The target is Tai4 from Brucellaceae, a type VI secretion system amidase immunity protein: MSRFMLTAVVPALFLSITPASADALDTSFKLALYPYAVLKRAAVTCDKPISEYIDYKTRVMEILGKIPDANLRAADRDLEEHYESEARYDLECTDVLLDLYQQTKSSNAERSLKSLNDAVNRKLRE
The starting design is an antibody Fv, its heavy chain marked H: and its light chain L:, each numbered sequentially from its first residue: VH: QVQLQESGPGLVEPSGTLSLTCAVSGGYINGDSSYTWVRQTPGTGLEWIGEIFYYGIANYNPSLKSRVTISVDKSKNQFSLKLSSVIAADTAAYYCARFSNSPNVEDYWGQGTLVTVSS VL: DIQMTQSPSSLSASVGDRVSITCRASQNINKYLNWYQQKPGKAPKLLINAASKRQSGVPSRVSGSGSGTDFTLTISSLQSEDFATYYCQQDLSAVATFGQGTKVEIK

Modelled complex:
């Protein structure tokens, strides 16, 4: 699996610095890469709607965009590189991929977006 | 194929606002790409001004951030640049471009348009 | 901002020569270095992405190498169509920055 390139930077505050907030943001973004890859793989390999992975990426980017000076180009690059690493061996639409797709649509995508949004909001309160 | 074309006034008075539009044809503004402005002068070479994504979030060069706005109009399939309070140093060729991190999506550039800041 | 320094500023060469252009970043940019070619009156054209990935239609005589802070564009046997100005660009950070350019002229 490709190494994640997005680096979370915790601003130095004169009262406190919380590495847990930076770790939570990095972790939740890395986890958010997986639903993107599944939705795009399903679109490319199983003819599922293209709008699903575009809308998901849009939601990720809107959440990250709350952070002042966020590097959205790096986040976009990480999403695409993760998709490429996962899609490398997709030869045909399999039942395994369709099952991942259904799990992603029904729960994993929204769960990941909520986790990411919560981590970003926590960082902004610091 | 996708084509980009800059348009706007070629002459702007000092302290005025430089306003350019990039019309996209042969394809739609979409979420797989970013839409970028770059300028070029003989003295400074190529300078990245900023980029905007399909959903309207932009990143700007910090040296220009206080004076620059990039926006997208999805209904017209266009994105634009406004640079306020212009000075002589803002005289440049301005390019619009579309870039993508997807490995099979090609980059596209406009032909560029010269904007002169003069009294 | 990440500063990009190209060397040389210009060079003169003959058809058939091997030429190399270097680009140094002020901090580690991993592999996120692009090479552009620009001819007079034209927009820049991407040649190399991610330090070494040749773009479609770019001849095999054009290659890129390096990682971290030091990068090289090499043209193994210069052709008449290679006389142009070359720019490196980093796109690791939120603010992409270009080198100052290297003009390759016919001797």
């Amino acid at each position: 699996m490709s190494r994640f390139m997005l680096t979370a930077v915790v601003p130095a505050l004169f009262l406190s610095i919380t590495p847990a907030s930076a770790d939570a943001l990095d972790t939740s973004f890395k986890l958010a890469l997986y639903p993107y890859a599944v939705l795009k793989r399903a679109a490319v390999t199983c003819d599922k709607p293209i709008s699903e992975y575009i809308d998901y990426k849009t939601r990720v980017m809107e959440i990250l965009g709350k952070i002042p000076d966020a590097n959205l180009r790096a986040a976009d690059r990480d999403l695409e590189e993760h998709y490429e690493s996962e899609a490398r061996y997709d030869l045909e639409c399999t039942d395994v991929l369709l099952d991942l797709y259904q799990q992603t649509k029904s729960s994993n995508a929204e769960r990941s977006l909520k986790s990411l949004n919560d981590a970003v909001n926590r960082k902004l309160r610091e | 194929q996708v084509q980009l074309q800059e348009s706007g006034p070629g002459l702007v008075e000092p302290s005025g606002t430089l306003s350019l539009t990039c019309a996209v044809s042969g394809g739609y503004i979409n979420g797989d790409s970013s839409y970028t402005w770059v300028r070029q002068t003989p003295g400074t070479g190529l300078e990245w001004i900023g980029e905007i994504f399909y959903y309207g979030i932009a990143n700007y060069n910090p040296s220009l951030k206080s004076r620059v706005t990039i926006s997208v109009d999805k209904s017209k399939n266009q994105f634009s640049l406004k640079l306020s309070s212009v000075i002589a140093a803002d005289t440049a060729a301005y390019y619009c471009a579309r870039f993508s991190n997807s490995p099979n999506v090609e980059d596209y550039w406009g032909q560029g348009t010269l904007v002169t800041v003069s009294s | 901002d990440i500063q990009m320094t190209q060397s040389p500023s210009s060079l003169s060469a003959s058809v058939g020569d091997r030429v190399s252009i270097t680009c140094r970043a002020s901090q580690n940019i991993n592999k996120y270095l692009n090479w552009y070619q620009q001819k007079p009156g034209k927009a820049p054209k991407l040649l190399i992405n991610a330090a070494s990935k040749r773009q479609s239609g770019v001849p095999s005589r054009v290659s890129g190498s390096g990682s971290g802070t030091d990068f090289t564009l090499t043209i193994s046997s210069l052709q008449s169509e290679d006389f142009a100005t070359y720019y490196c660009q980093q796109d690791l950070s939120a603010v992409a920055t270009f080198g100052q350019g290297t003009k390759v002229e016919i001797k």
Every structure and every binding effect described here is computed, not measured, and could be wrong.

What happens if the starting design, which serves as the first current lead, takes H:N101S + H:S102L, two neighbors in the third heavy-chain loop? The pair is predicted to be harmful, so the lead stays as it is. H:N101 hydrogen-bonds to the target's D76 and to the backbone of R73, and also lies against R77 and E80. H:S101 keeps only the D76 bond. H:L102 gains contact with E80, where H:S102 had almost none. Serine's shorter side chain probably reaches less of the target here, and a greasy leucine beside an acid seems poor compensation.

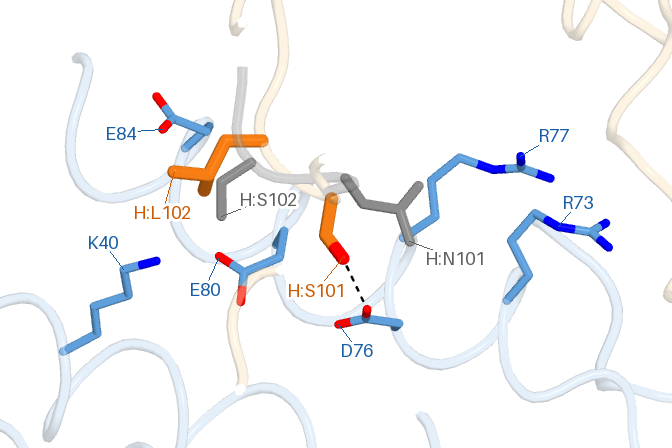
H:N101S and H:S102L in close-up, with the old side chains gray, the new ones orange and target residues K40, R73, D76, R77, E80 and E84 blue. Throughout, dashed lines are the polar contacts of just the one model drawn; the discussion ignores those that don't recur across predictions.

What if position 101 becomes large and aromatic instead, in H:N101F + L:N30T, the second substitution being in the first light-chain loop? This round is also predicted to be harmful, and neither change is kept. H:F101 still lies against D76, but both of asparagine's hydrogen bonds are gone, along with its contacts to R77 and E80. L:N30 has only a faint contact with M5, and L:T30 has none that lasts. The likeliest reason is that phenylalanine's side chain cannot hydrogen-bond to this polar stretch of the target.

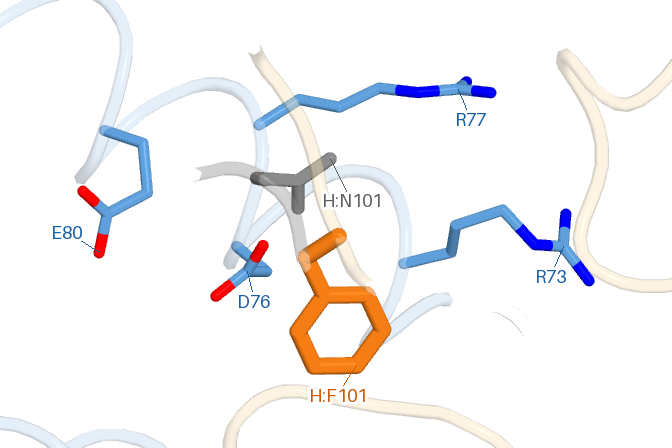
H:N101F in close-up, with target residues R73, D76, R77 and E80.

Does the current lead need the charge on L:D91, in the third light-chain loop, or the ring of H:P103? H:P103G + L:D91N tests both at once, and the pair is predicted to be harmless. With no gain to bank, the lead is unchanged. L:D91 forms a salt bridge with R77, while its backbone bonds to R73 and R77. L:N91 keeps the backbone bonds and replaces the salt bridge with a hydrogen bond to R77. H:G103 loses most of proline's contact with E84. Asparagine is close to aspartate in size and still polar, which may be why so little changes.

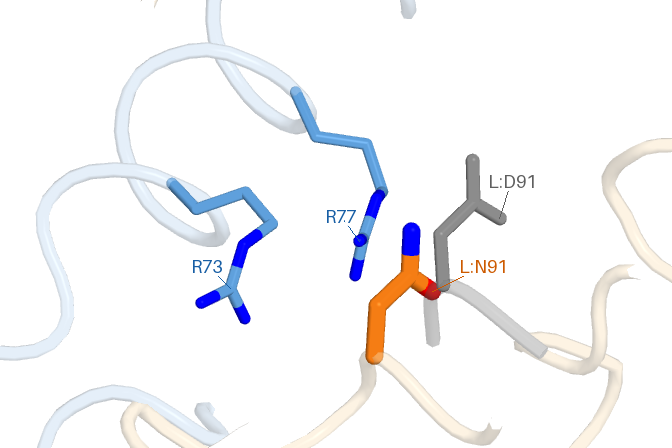
L:D91N in close-up, with target residues R73 and R77.

What does removing one hydroxyl do in the second heavy-chain loop, when H:Y55F is combined with H:N59Q? The pair is predicted to be very helpful, and both substitutions are carried forward. H:Y55 lies against T58 and M61; H:F55 lies against M61, E62 and L72. H:N59 barely meets the target, and H:Q59 makes no steady contact in this model. Phenylalanine's less polar ring plausibly suits the greasy patch at M61 and L72, though the two changes are not separated.

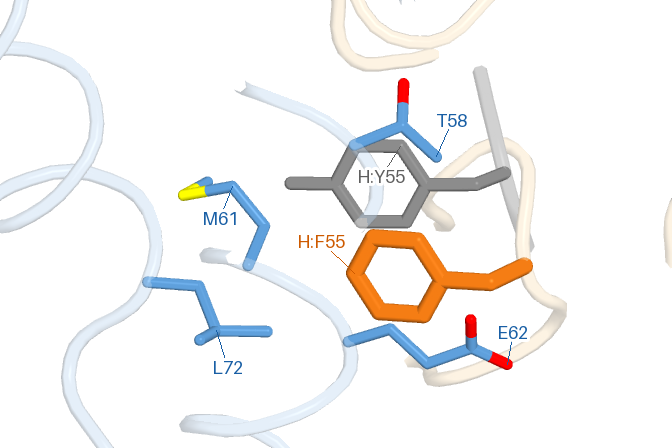
H:Y55F in close-up, with target residues T58, M61, E62 and L72.

With H:F55 and H:Q59 in place, how does the new lead take H:I57P + H:N101V? Badly: the round is predicted to be strongly harmful, and both are dropped. H:P57 actually touches more than H:I57 did, adding M61 and L72 to G65, so its own contacts do not explain the result. H:V101 keeps only E80, losing the hydrogen bond to D76 and the contacts with D76 and R77. H:F55 also lets go of M61 and L72. Valine cannot hydrogen-bond through its side chain, a probable part of the cost.

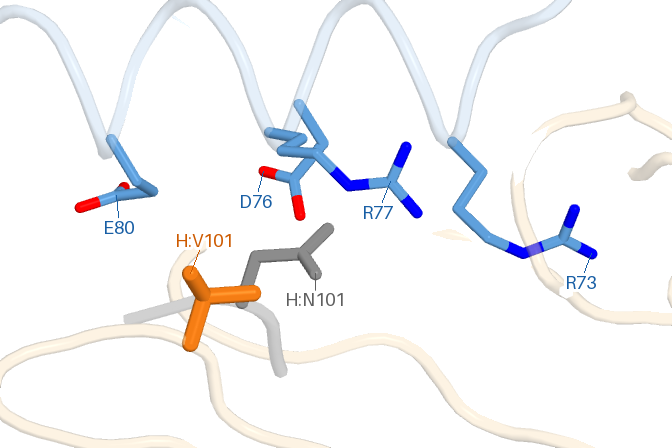
H:N101V in close-up, with target residues R73, D76, R77 and E80.

Can serine do better at position 101 on this lead, with threonine next to it, as H:N101S + H:S102T? This time the pair is predicted to be helpful, and both substitutions join the lead. H:S101 keeps everything H:N101 had here: the hydrogen bond to D76 and contacts with D76, R77 and E80. H:T102 gives up a hydrogen bond to K40, but the modelled pose shifts and H:D32 now forms a salt bridge with that lysine. Serine is small and still able to hydrogen-bond, which may be enough in this setting; the separate shares are unknown.

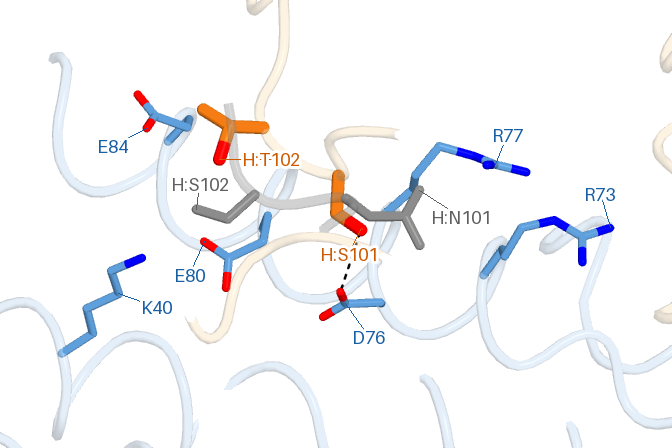
H:N101S and H:S102T in close-up, with target residues K40, R73, D76, R77, E80 and E84.

What follows from H:S34I + L:Y32R, one substitution in the first loop of each chain? The round is predicted to be strongly harmful, and the lead keeps H:S34 and L:Y32. H:S34 rests against R73, a contact that nearly vanishes with isoleucine. L:Y32 has no steady contact; L:R32 finds a salt bridge with E81 but crowds R77, which is also positive. The pose moves, and H:D32 loses its salt bridge with K57. That lost charge pairing may explain part of the drop, but the pair does not show which substitution causes it.

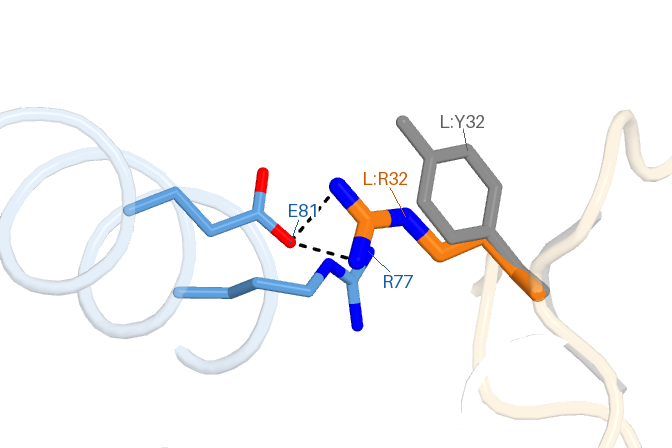
L:Y32R in close-up, with the old binder laid onto the new pose and target residues R77 and E81.

Is L:Y32R any different when its partner is H:I57L? The pair is predicted to be harmless, and the lead does not change. H:I57 touches M61 and E62, while H:L57 touches M61 and L72. L:R32 hydrogen-bonds to the backbone of A12 but again sits near R77. Leucine and isoleucine are similar in size and greasiness, so an even trade is unsurprising. The result also makes L:Y32R a less likely sole culprit in the previous round.

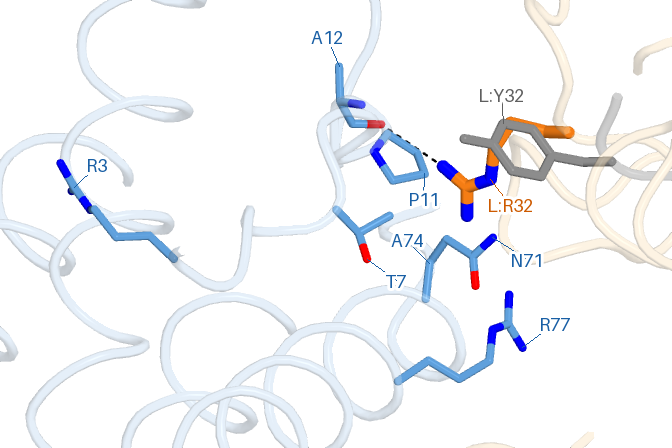
L:Y32R in close-up, with target residues R3, T7, P11, A12, N71, A74 and R77.

How much does the third heavy-chain loop tolerate H:S100G + H:S101P? Very little: the pair is predicted to be strongly harmful and is rejected. H:S100 hardly meets the target either way. H:P101 still touches D76 and E80, but loses R77 and the hydrogen bond to D76. The pose shifts too, and H:S34 and H:F53 come away from R73. Proline's side chain cannot replace serine's hydrogen bond, a likely contributor.

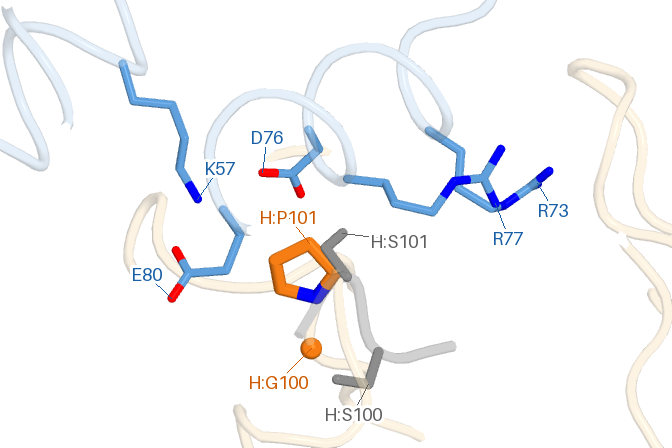
H:S101P and H:S100G in close-up, with target residues K57, R73, D76, R77 and E80.

What if L:D91 becomes a large aromatic, in L:D91Y + L:A96N? The round is predicted to be strongly harmful, and the lead keeps both original residues. L:D91 forms salt bridges with R73 and R77, and its backbone bonds to N71. For the variant, the model cannot settle on a reliable arrangement of either new residue, so no replacement contacts can be read. Asparagine was tolerated at position 91 earlier, so tyrosine's bulk is a plausible problem beyond the lost charge, though L:A96N may share the blame.

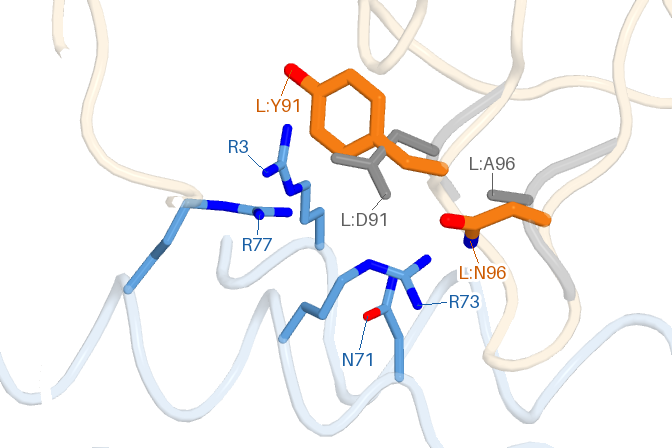
L:D91Y and L:A96N in close-up, with the variant laid onto the earlier design's pose and target residues R3, N71, R73 and R77.

Does a slightly larger side chain matter at L:A94, when L:A94V is paired with L:Y32R? The pair is predicted to be harmless, and the lead stands. L:V94 still rests against D69 and keeps its backbone bond to R73, though a backbone bond with D69 disappears. Neither L:Y32 nor L:R32 holds a steady contact in this comparison. Valine is only modestly larger than alanine, which fits the small effect.

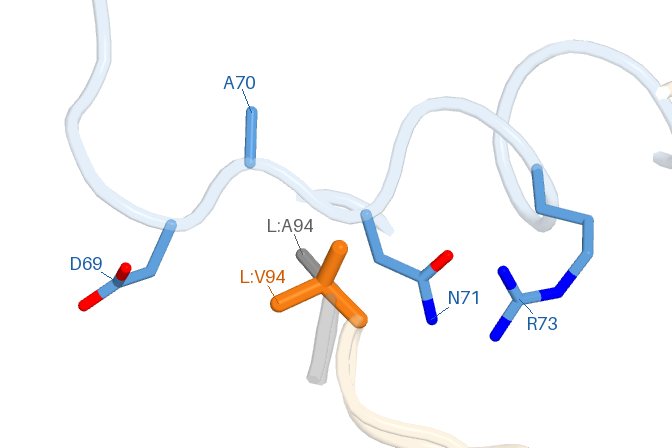
L:A94V in close-up, with target residues D69, A70, N71 and R73.

What does H:I57L do alongside H:G31S, in the first heavy-chain loop? The pair is predicted to be helpful, and both substitutions enter the lead. H:G31 offers only a backbone bond to K57; H:S31 keeps it and adds contact with I54. H:L57 again exchanges E62 for L72 while holding M61. Serine has a side chain where glycine has none, which may account for the new contact. H:I57L was neutral beside L:Y32R, hinting that H:G31S matters here without proving it.

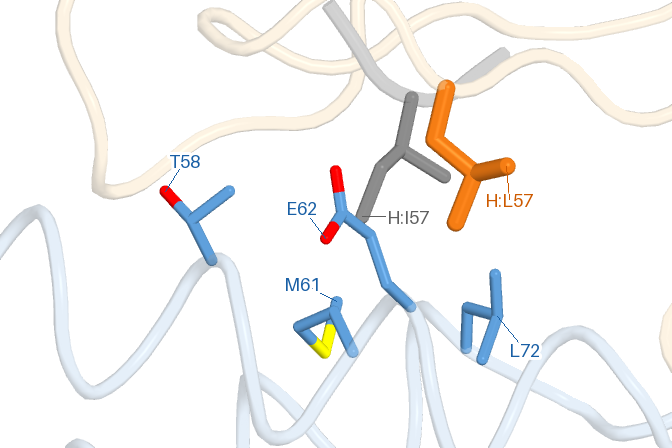
H:I57L in close-up, with target residues T58, M61, E62 and L72.

Can the acid at H:D32 be lengthened, in H:D32E + H:T102L? The round is predicted to be harmless, and the lead keeps H:D32 and H:T102. H:D32 pairs with K40 and K57; H:E32 keeps K40 but loses K57. Both sit close to E80, an acid like themselves. H:L102 gains contact with E80, while H:P103 loses E81. Glutamate preserves the negative charge, probably why the change is tolerated.

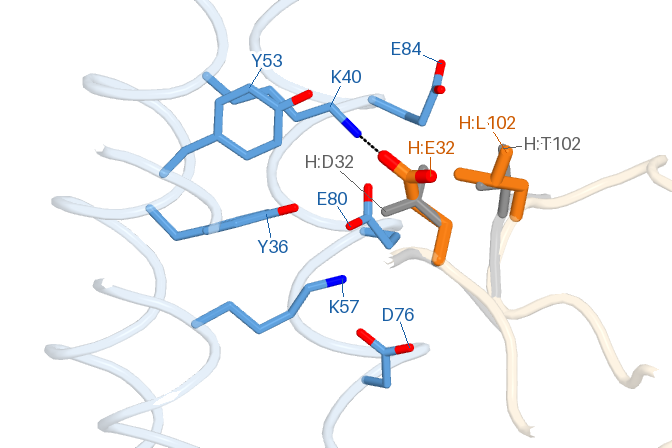
H:D32E and H:T102L in close-up, with target residues Y36, K40, Y53, K57, D76, E80 and E84.

Does L:Y32R + L:A94V fare differently on the updated lead? No, it is again predicted to be harmless, and neither substitution is adopted. L:Y32 now lies against A12, a contact L:R32 gives up to sit near R77. L:V94 keeps alanine's contacts with D69 and R73. An arginine near another arginine has little obvious to gain.

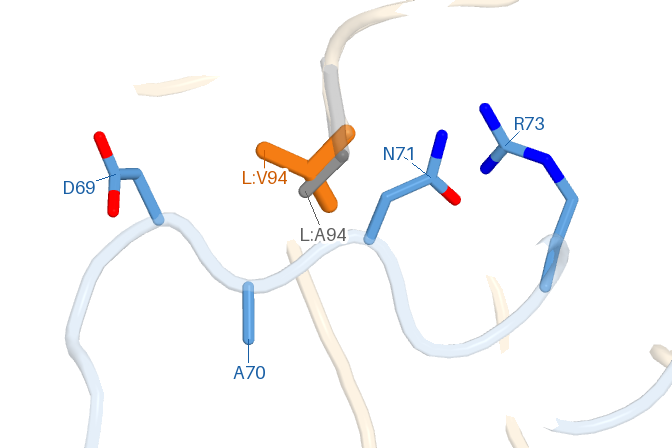
L:A94V in close-up, with target residues D69, A70, N71 and R73.

The best design overall is therefore the lead carrying H:G31S, H:Y55F, H:I57L, H:N59Q, H:N101S and H:S102T, predicted to be far better than the start: VH: QVQLQESGPGLVEPSGTLSLTCAVSGGYINSDSSYTWVRQTPGTGLEWIGEIFYFGLAQYNPSLKSRVTISVDKSKNQFSLKLSSVIAADTAAYYCARFSSTPNVEDYWGQGTLVTVSS VL: DIQMTQSPSSLSASVGDRVSITCRASQNINKYLNWYQQKPGKAPKLLINAASKRQSGVPSRVSGSGSGTDFTLTISSLQSEDFATYYCQQDLSAVATFGQGTKVEIK

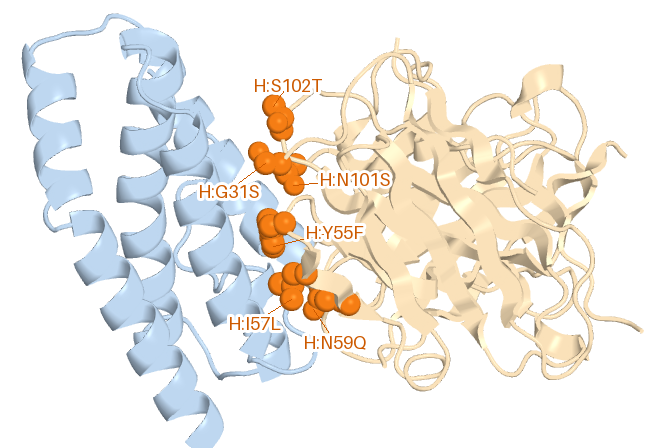
The whole final complex, with the target pale blue, the binder pale orange and the side chains that differ from the start shown as orange spheres.

What does this target want from a binder? The predictions favor matching its mix of charged and greasy surface. At H:32 they favor an acid facing K40 and K57; glutamate is tolerated. At H:55 phenylalanine, and at H:57 leucine or isoleucine, suit the patch around M61 and L72, while proline at 57 appears only in a failed pair. At H:101 they favor a small polar residue that bonds to D76: phenylalanine, valine and proline all appear in harmful pairs, and even serine depends on its setting. At L:91 aspartate answers R73 and R77; asparagine was tolerated on the starting design, but tyrosine is best avoided. H:E51 also pairs with R73, though no substitution tests it. Arginine at L:32 brings no predicted gain, and isoleucine at H:34 is a risk. Since the substitutions came in pairs, each of these lessons is a lean, not a proof.